# Substitutions in a minibinder against a RecQ-1-like helix-turn-helix domain

The target is a RecQ-1-like helix-turn-helix domain-containing protein from Bacteroidota.

Target sequence: MKSIVNKSGQKVNIITNIDRKLPLEDIAKSQGKEIGELIKEIENIVASGTKINIDYHLNNILDEDTQQEIYDYFLEDAESDDISAAYDEFDGDFSEEELRLMKIKFMSEMAN

Starting binder sequence: SEERLKALFRQVFEARIAQLKREIAEAPPADQPKLRAKLAKFEARLAEVNSPGFDPEETPFEYLQALLLLRLERRRAAQ

A model of the two together, with the target as the first chain:
């Protein structure tokens, strides 16, 4: 039970801080995590059905046309949600971290 | 219901195939390989929907894609 309670409180904290638009780097630091670890936890939260809006972070790191190109891949081209398949599709032009953030955006629009 | 899910997949994939065929008809030669590969993917998806063993509840990622395409189309129609 201890780990389950800790996960629930951690998830609520992550969701709340993202709603307040705190930098993802700062949220990760406050939880003692690398940013890649935080991003994977956000992915897990969205996969369980919770909507999370990370547009404020995405808009700082990828221009609108690039976001649309990656979003369209997940919407129309992807045969799975595998990040390595996405990375190979784009010939390494985008990092796995960037692609995972876009997957989070894509999946979050279907939450609920 | 299963029939409704199949109809949803069919509707979405047929619409995308028709759109891709129009794009291919007007696309420059440099774009043809990518467009034709995408067309082949959607034709394969449609053939799978029409196959005797297709179970729409066992294709969660394709279901997500179909629902998102429908939601985007409804948003455009409402604007």
């Amino acid at each position: 039970m201890k780990s389950i309670v800790n996960k629930s409180g951690q998830k609520v904290n992550i969701i709340t801080n993202i709603d307040r638009k705190l930098p993802l780097e700062d949220i990760a630091k406050s939880q003692g995590k690398e940013i890649g670890e935080l991003i994977k936890e956000i992915e897990n939260i969205v996969a369980s059905g919770t909507k999370i809006n990370i547009d404020y972070h995405l808009n700082n790191i990828l221009d609108e046309d690039t976001q649309q190109e990656i979003y369209d891949y997940f919407l129309e081209d992807a045969e799975s949600d595998d990040i390595s398949a996405a990375y190979d599709e784009f010939d390494g032009d985008f990092s796995e971290e960037e692609l995972r953030l876009m997957k989070i955006k894509f999946m979050s629009e279907m939450a609920n | 219901s299963e029939e409704r899910l199949k109809a949803l997949f069919r509707q979405v994939f047929e619409a995308r195939i028709a759109q891709l065929k129009r794009e291919i008809a007007e696309a420059p030669p440099a774009d043809q390989p990518k467009l034709r590969a995408k067309l082949a993917k959607f034709e394969a998806r449609l053939a799978e929907v029409n196959s005797p063993g297709f179970d729409p509840e066992e294709t969660p990622f394709e279901y997500l894609q179909a629902l998102l395409l429908l939601r985007l189309e409804r948003r455009r129609a409402a604007q």

Every structure and outcome described here is a computed prediction, not a measurement.

## 1. Q65I + L68N

The starting binder is the first template, the best design so far against which a variant is judged. It has no reliable pose, so its helix 3 residues Q65 and L68 have no assignable contacts. Replacing them with isoleucine and asparagine is predicted to be deleterious. The variant's placement is also uncertain, leaving the result unexplained.

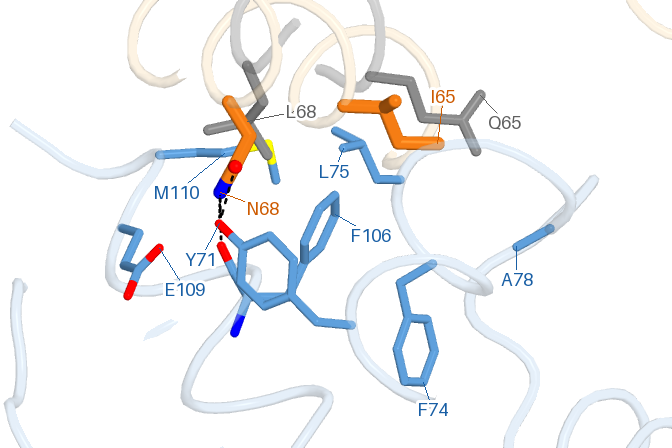
Q65I + L68N near target F74, L75 and F106, with old side chains in gray, new ones in orange and target residues in blue. Throughout, dashed lines are the polar contacts of just the one model drawn; the description keeps to bonds found in a majority of the models.

## 2. F61H + L64M + R71Y

These substitutions also fall in binder helix 3, where the original partners are unknown. The calculation disfavors the set. No dependable pose emerges, and no single substitution can be blamed.

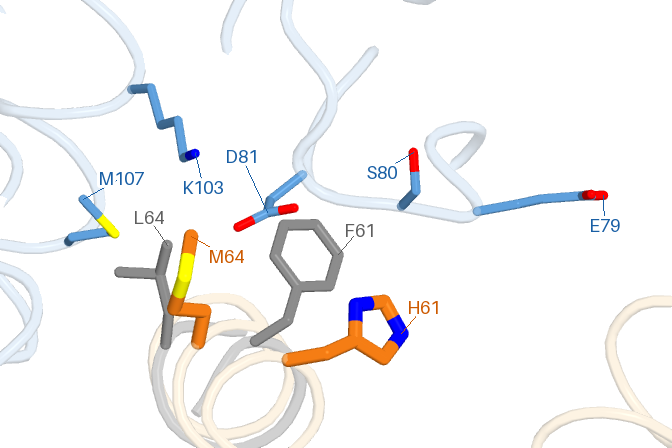
F61H and L64M near target E79, D81 and M107, with the old binder overlaid on the new pose.

## 3. R16N + Q65M + L67M

Binder R16 in helix 1 becomes asparagine, while Q65 and L67 in helix 3 become methionines; none has established contacts. The combination is predicted to be deleterious, again without a trustworthy pose to explain why.

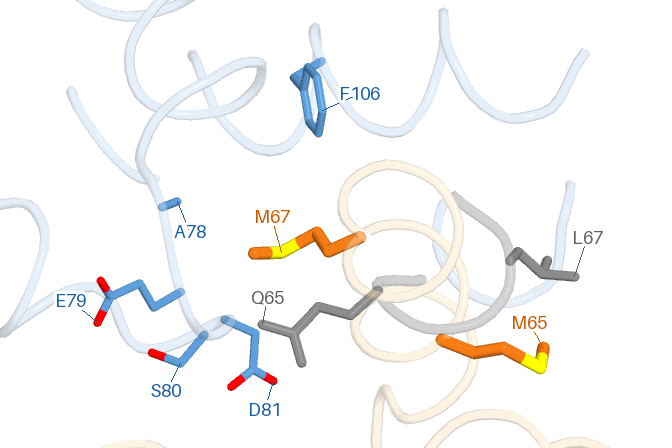
Q65M and L67M near target A78, E79 and F106, with the old binder overlaid on the new pose.

## 4. F42H

Binder F42, in helix 2 and without a known partner, takes a smaller, polar ring. The predicted effect is neutral. The pose remains unresolved, and the template stays.

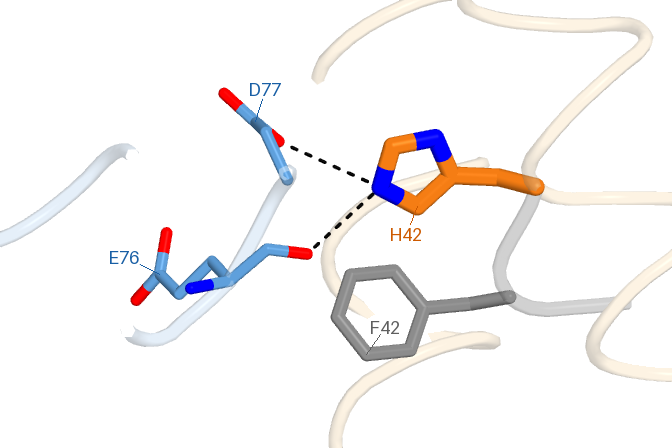
F42H near target E76 and D77.

## 5. Q65M

Here methionine alone replaces the polar amide of binder Q65, whose contacts are still undefined. This is disfavored by the calculation. Glutamine appears preferable, though the uncertain pose offers no reason.

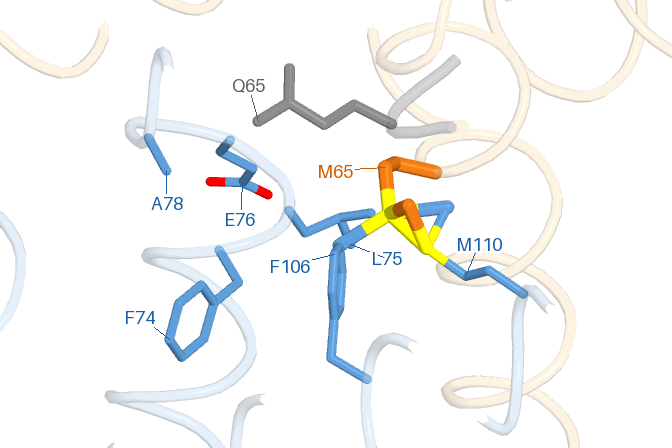
Q65M near target F74, L75 and A78.

## 6. K38R

Binder K38 in helix 2, also without assignable contacts, becomes arginine, keeping its positive charge. The substitution is predicted to be beneficial, and the variant becomes the template.

A credible pose now appears, with R38 lying against target E76 and D77 and forming a salt bridge to D77. Arginine's broad guanidinium group pairs well with carboxylates and may anchor the binder on this acidic patch.

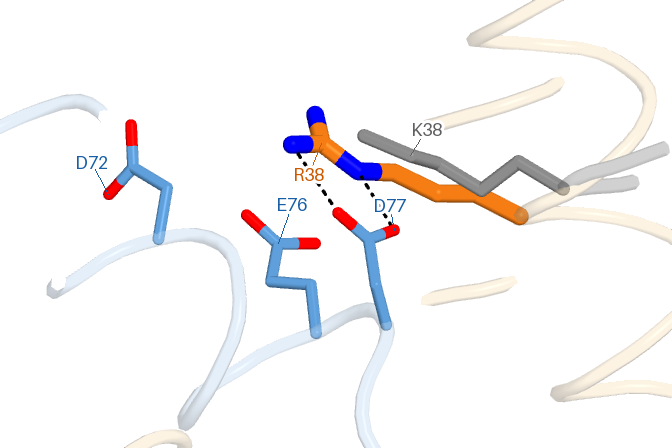
K38R near target D72, E76 and D77.

## 7. F42T

In this template, binder F42 rests against target E76. The calculation disfavors threonine in its place.

T42 keeps no consistent contact, probably because it is too short. Binder K41 gains a hydrogen bond to the backbone of target A78, and binder Q65 and L69 meet target L75 and E76 respectively, but these gains evidently do not compensate.

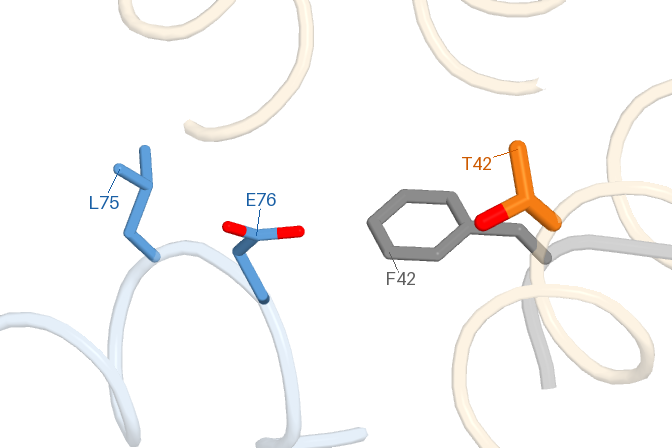
F42T near target L75 and E76.

## 8. L69N

Binder L69, in helix 3, packs against target L75. Asparagine here is predicted to be strongly deleterious, and the complex loses its defined pose. A polar amide likely makes a poor partner for leucine, suggesting that this hydrophobic contact helps seat the helix.

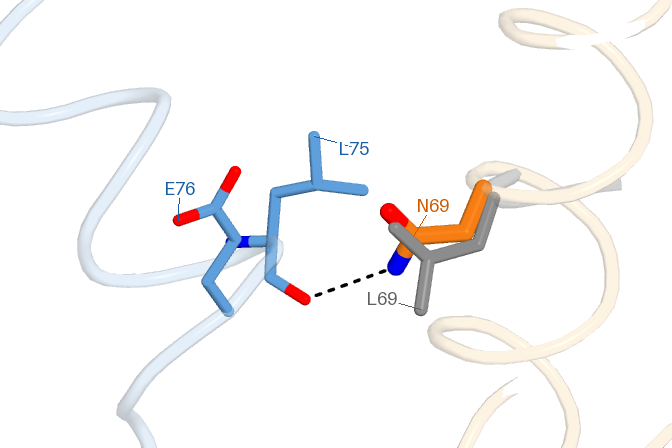
L69N near target L75 and E76.

## 9. Y63F

This substitution removes the hydroxyl from binder Y63, a helix 3 residue with no persistent target contact. The calculation finds it neutral, and the template stays. F63 likewise makes no lasting contact, so the hydroxyl seems to matter little.

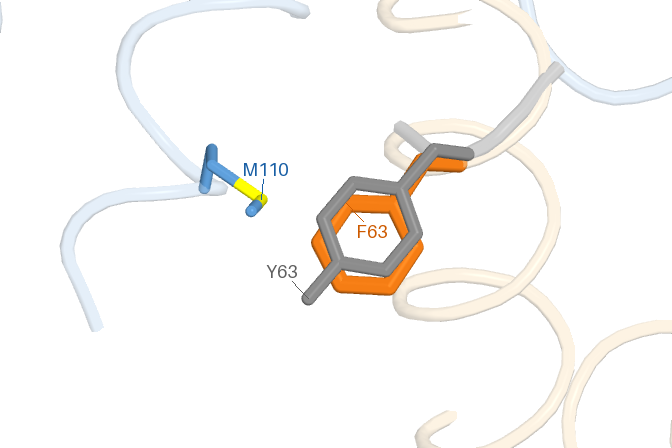
Y63F near target M110.

## 10. L68G

Binder L68 sits against target L75, F106, E109 and M110, and glycine removes its side chain entirely. The change is favored by the calculation and is carried forward.

G68 only grazes L75 and M110. Binder R38 gains a salt bridge to target E76, and binder L69 also reaches E76. Meanwhile, binder F61, L64 and L67 lose contact with target E79, F106 and M110 respectively. Removing bulk may let the helices settle more comfortably, although the contacts alone do not establish this.

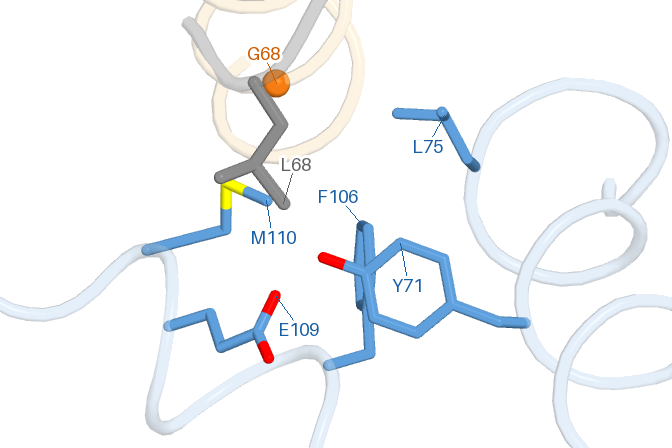
L68G near target L75, F106, E109 and M110.

## 11. R45H + F61V + Q65L

Binder R45 in helix 2 brushes target E76. In helix 3, F61 nestles among target F74, A78, S80, D81 and F106, while Q65 hydrogen-bonds to the backbone of F74 and A78. Substituting all three is predicted to be strongly deleterious.

The pose becomes unreliable. Valine cannot fill a ring's space and leucine's side chain cannot hydrogen-bond, so both are plausible causes, but neither can be separated from R45H.

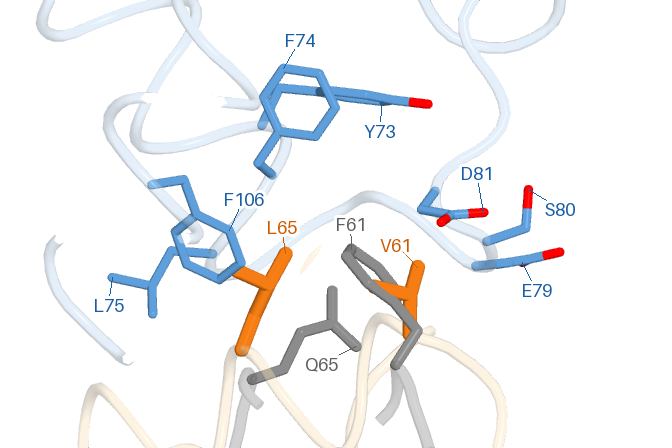
F61V and Q65L near target F74, S80, D81 and F106, with the variant overlaid on the template's pose.

## 12. F61Y

Tyrosine adds a hydroxyl to binder F61, the ring lodged between target F74, F106 and the A78–D81 loop. The result is predicted to be neutral, so F61 stays.

Y61 hydrogen-bonds to the backbone of F74 and packs against the loop and F106. Binder R38 and K41 gain packing with target D77, and Q65 with target L75. The site seems to accept either ring, with the new bond perhaps only repaying the cost of burying a hydroxyl.

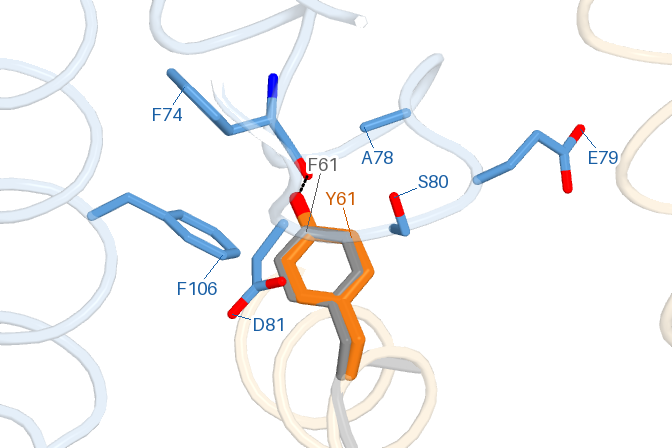
F61Y near target F74, A78, D81 and F106.

## 13. F42H

Histidine again replaces binder F42, which now leans on target E76 in a template carrying R38 and G68. The calculation favors the substitution, and it joins the template.

H42 keeps the packing and adds a hydrogen bond to E76. Neighboring binder K41 gains contact with target E76 and D77 and a hydrogen bond to the backbone of A78. A polar ring likely suits a carboxylate better than a nonpolar one. The same substitution was neutral in variant 4, so its value may depend on an established pose.

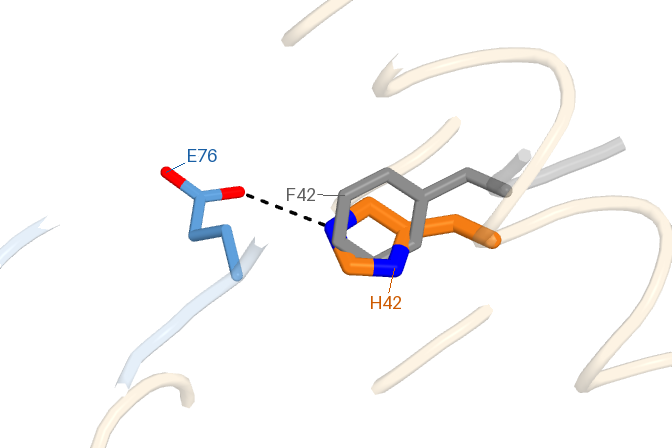
F42H beside target E76.

## 14. R22E + A44K

Neither binder R22 in helix 1 nor A44 in helix 2 contacts the target consistently. Together, their charge-changing substitutions are predicted to be beneficial, and both are kept.

The new residues also lack steady contacts, and binder K41 loses its bond to the backbone of target A78. The contacts do not explain the gain or show which substitution supplies it.

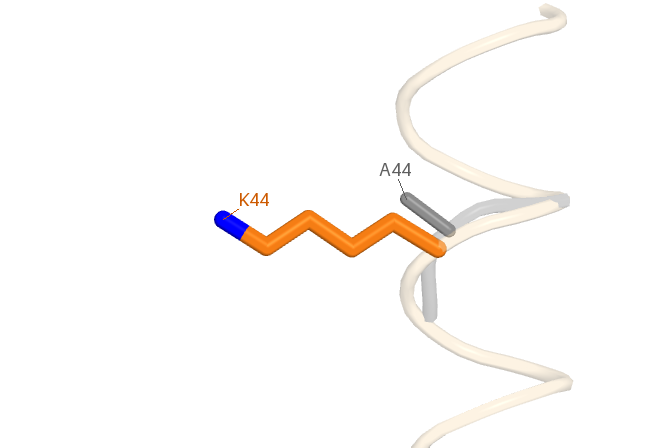
A44K, with no target residue close enough to be drawn.

## 15. K34W

Binder K34, in helix 2, lightly touches target D77. A bulky, uncharged tryptophan is disfavored by the calculation.

W34 finds no stable partner. Binder K44 gains a salt bridge to target E79, but binder K41 loses its packing there and H42 its hydrogen bond to target E76. Losing positive charge near the acidic patch, or shifting helix 2, could account for the result.

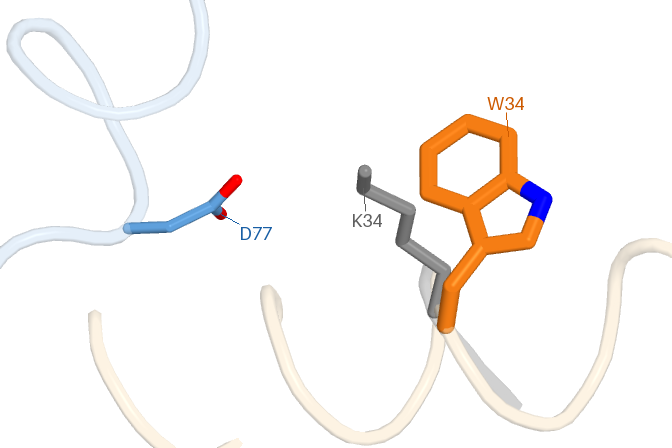
K34W near target D77.

## 16. S51E + E62L + L67R

Binder S51 lies in a loop without steady target contact. In helix 3, E62 skims target E79 and L67 packs against target M110. This set is predicted to be beneficial and becomes the template.

R67 still meets M110 and adds hydrogen bonds to the backbone of target M110 and N112, while E51 and L62 make no lasting contacts. Binder K44 forms a salt bridge with target E79, R45 bonds to the backbone of target E76, and Q65 loses its packing on target L75. The new bonds may help, as may removing a negative charge near E79, but no substitution is tested alone.

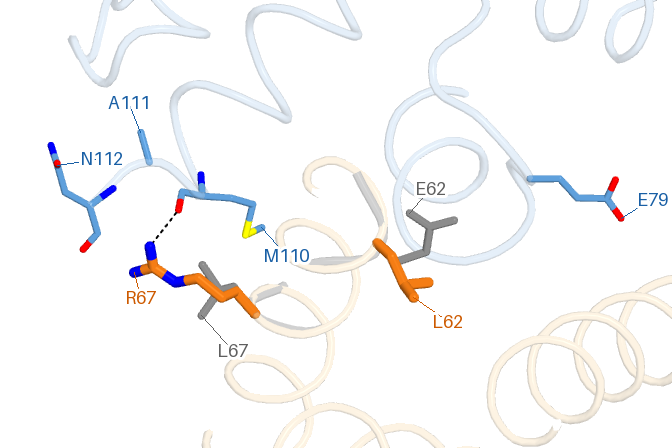
E62L and L67R near target E79, M110 and N112.

## 17. H42V

Binder H42 both packs against and hydrogen-bonds to target E76. The calculation strongly disfavors valine here.

V42 hardly reaches E76, and new packing of binder R16 on E76 and Q65 on target L75 does not make up for it. As with threonine, a short, branched side chain seems unable to replace a ring, and valine also forfeits the hydrogen bond.

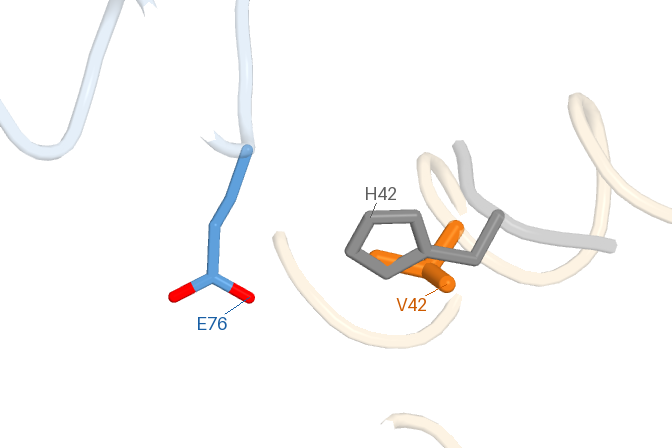
H42V beside target E76.

## 18. L64F + R67V + R71L

In binder helix 3, L64 contacts target F106, M107 and M110. R67 and R71 both lie against M110, with R67 bonding to the backbone of target M110 and N112, and R71 to that of E109. Three hydrophobic replacements are predicted to be neutral overall, leaving the template unchanged.

F64 keeps the same partners, V67 still packs on M110, and L71 only grazes E109 and M110. The arginines' hydrogen bonds vanish, while binder Q65 gains contact with F106. Either those bonds contribute little or altered packing offsets their loss.

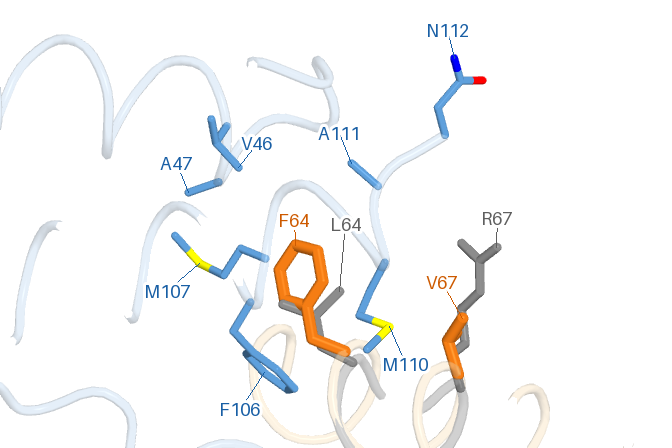
L64F and R67V near target F106, M107, M110 and N112.

## What the predictions favor for this target

The best design is variant 16, which carries R22E + K38R + F42H + A44K + S51E + E62L + L67R + L68G. The calculation strongly favors it over the starting binder and places it on the target with confidence.

Final sequence: SEERLKALFRQVFEARIAQLKEEIAEAPPADQPKLRARLAKHEKRLAEVNEPGFDPEETPFLYLQARGLLRLERRRAAQ

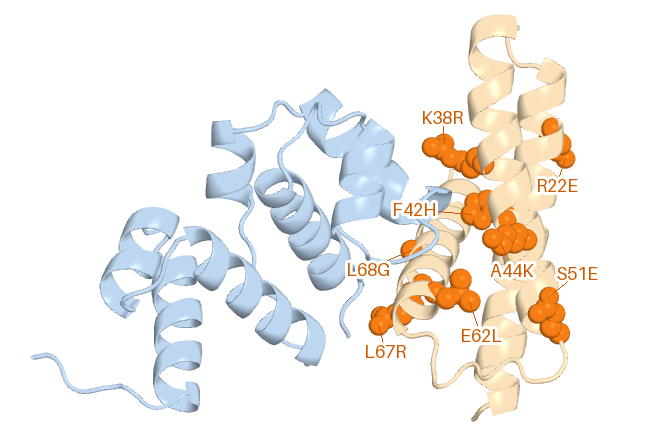
The final complex, with the target in pale blue, the binder in pale orange and side chains that differ from the start as orange spheres.

Facing the target's acidic E76, D77 and E79, the predictions favor positive charges and hydrogen-bond donors. Binder R38 forms salt bridges with E76 and D77, R16 with E76, and K41 and K44 with E79. H42 hydrogen-bonds to E76, and R45 to the backbone of E76 and A78. Positions 38 and 42 have the most direct support, favoring arginine and histidine respectively.

Against the target's hydrophobic F74, L75, F106, M107 and M110, the modelled interface relies on binder helix 3. It has an aromatic ring at 61, a hydrophobic side chain at 64 and leucine at 69, with Q65 bonding to the target backbone. Glycine is preferred to leucine at 68. R67 and R71 bond to the backbone near the end of the target chain but appear replaceable, at least alongside L64F.

The predictions argue against short, branched residues at binder position 42, asparagine at 69 and tryptophan at 34. Hydrophobic replacements for Q65 also look unpromising, although only methionine is tested alone, and on a template with an uncertain pose.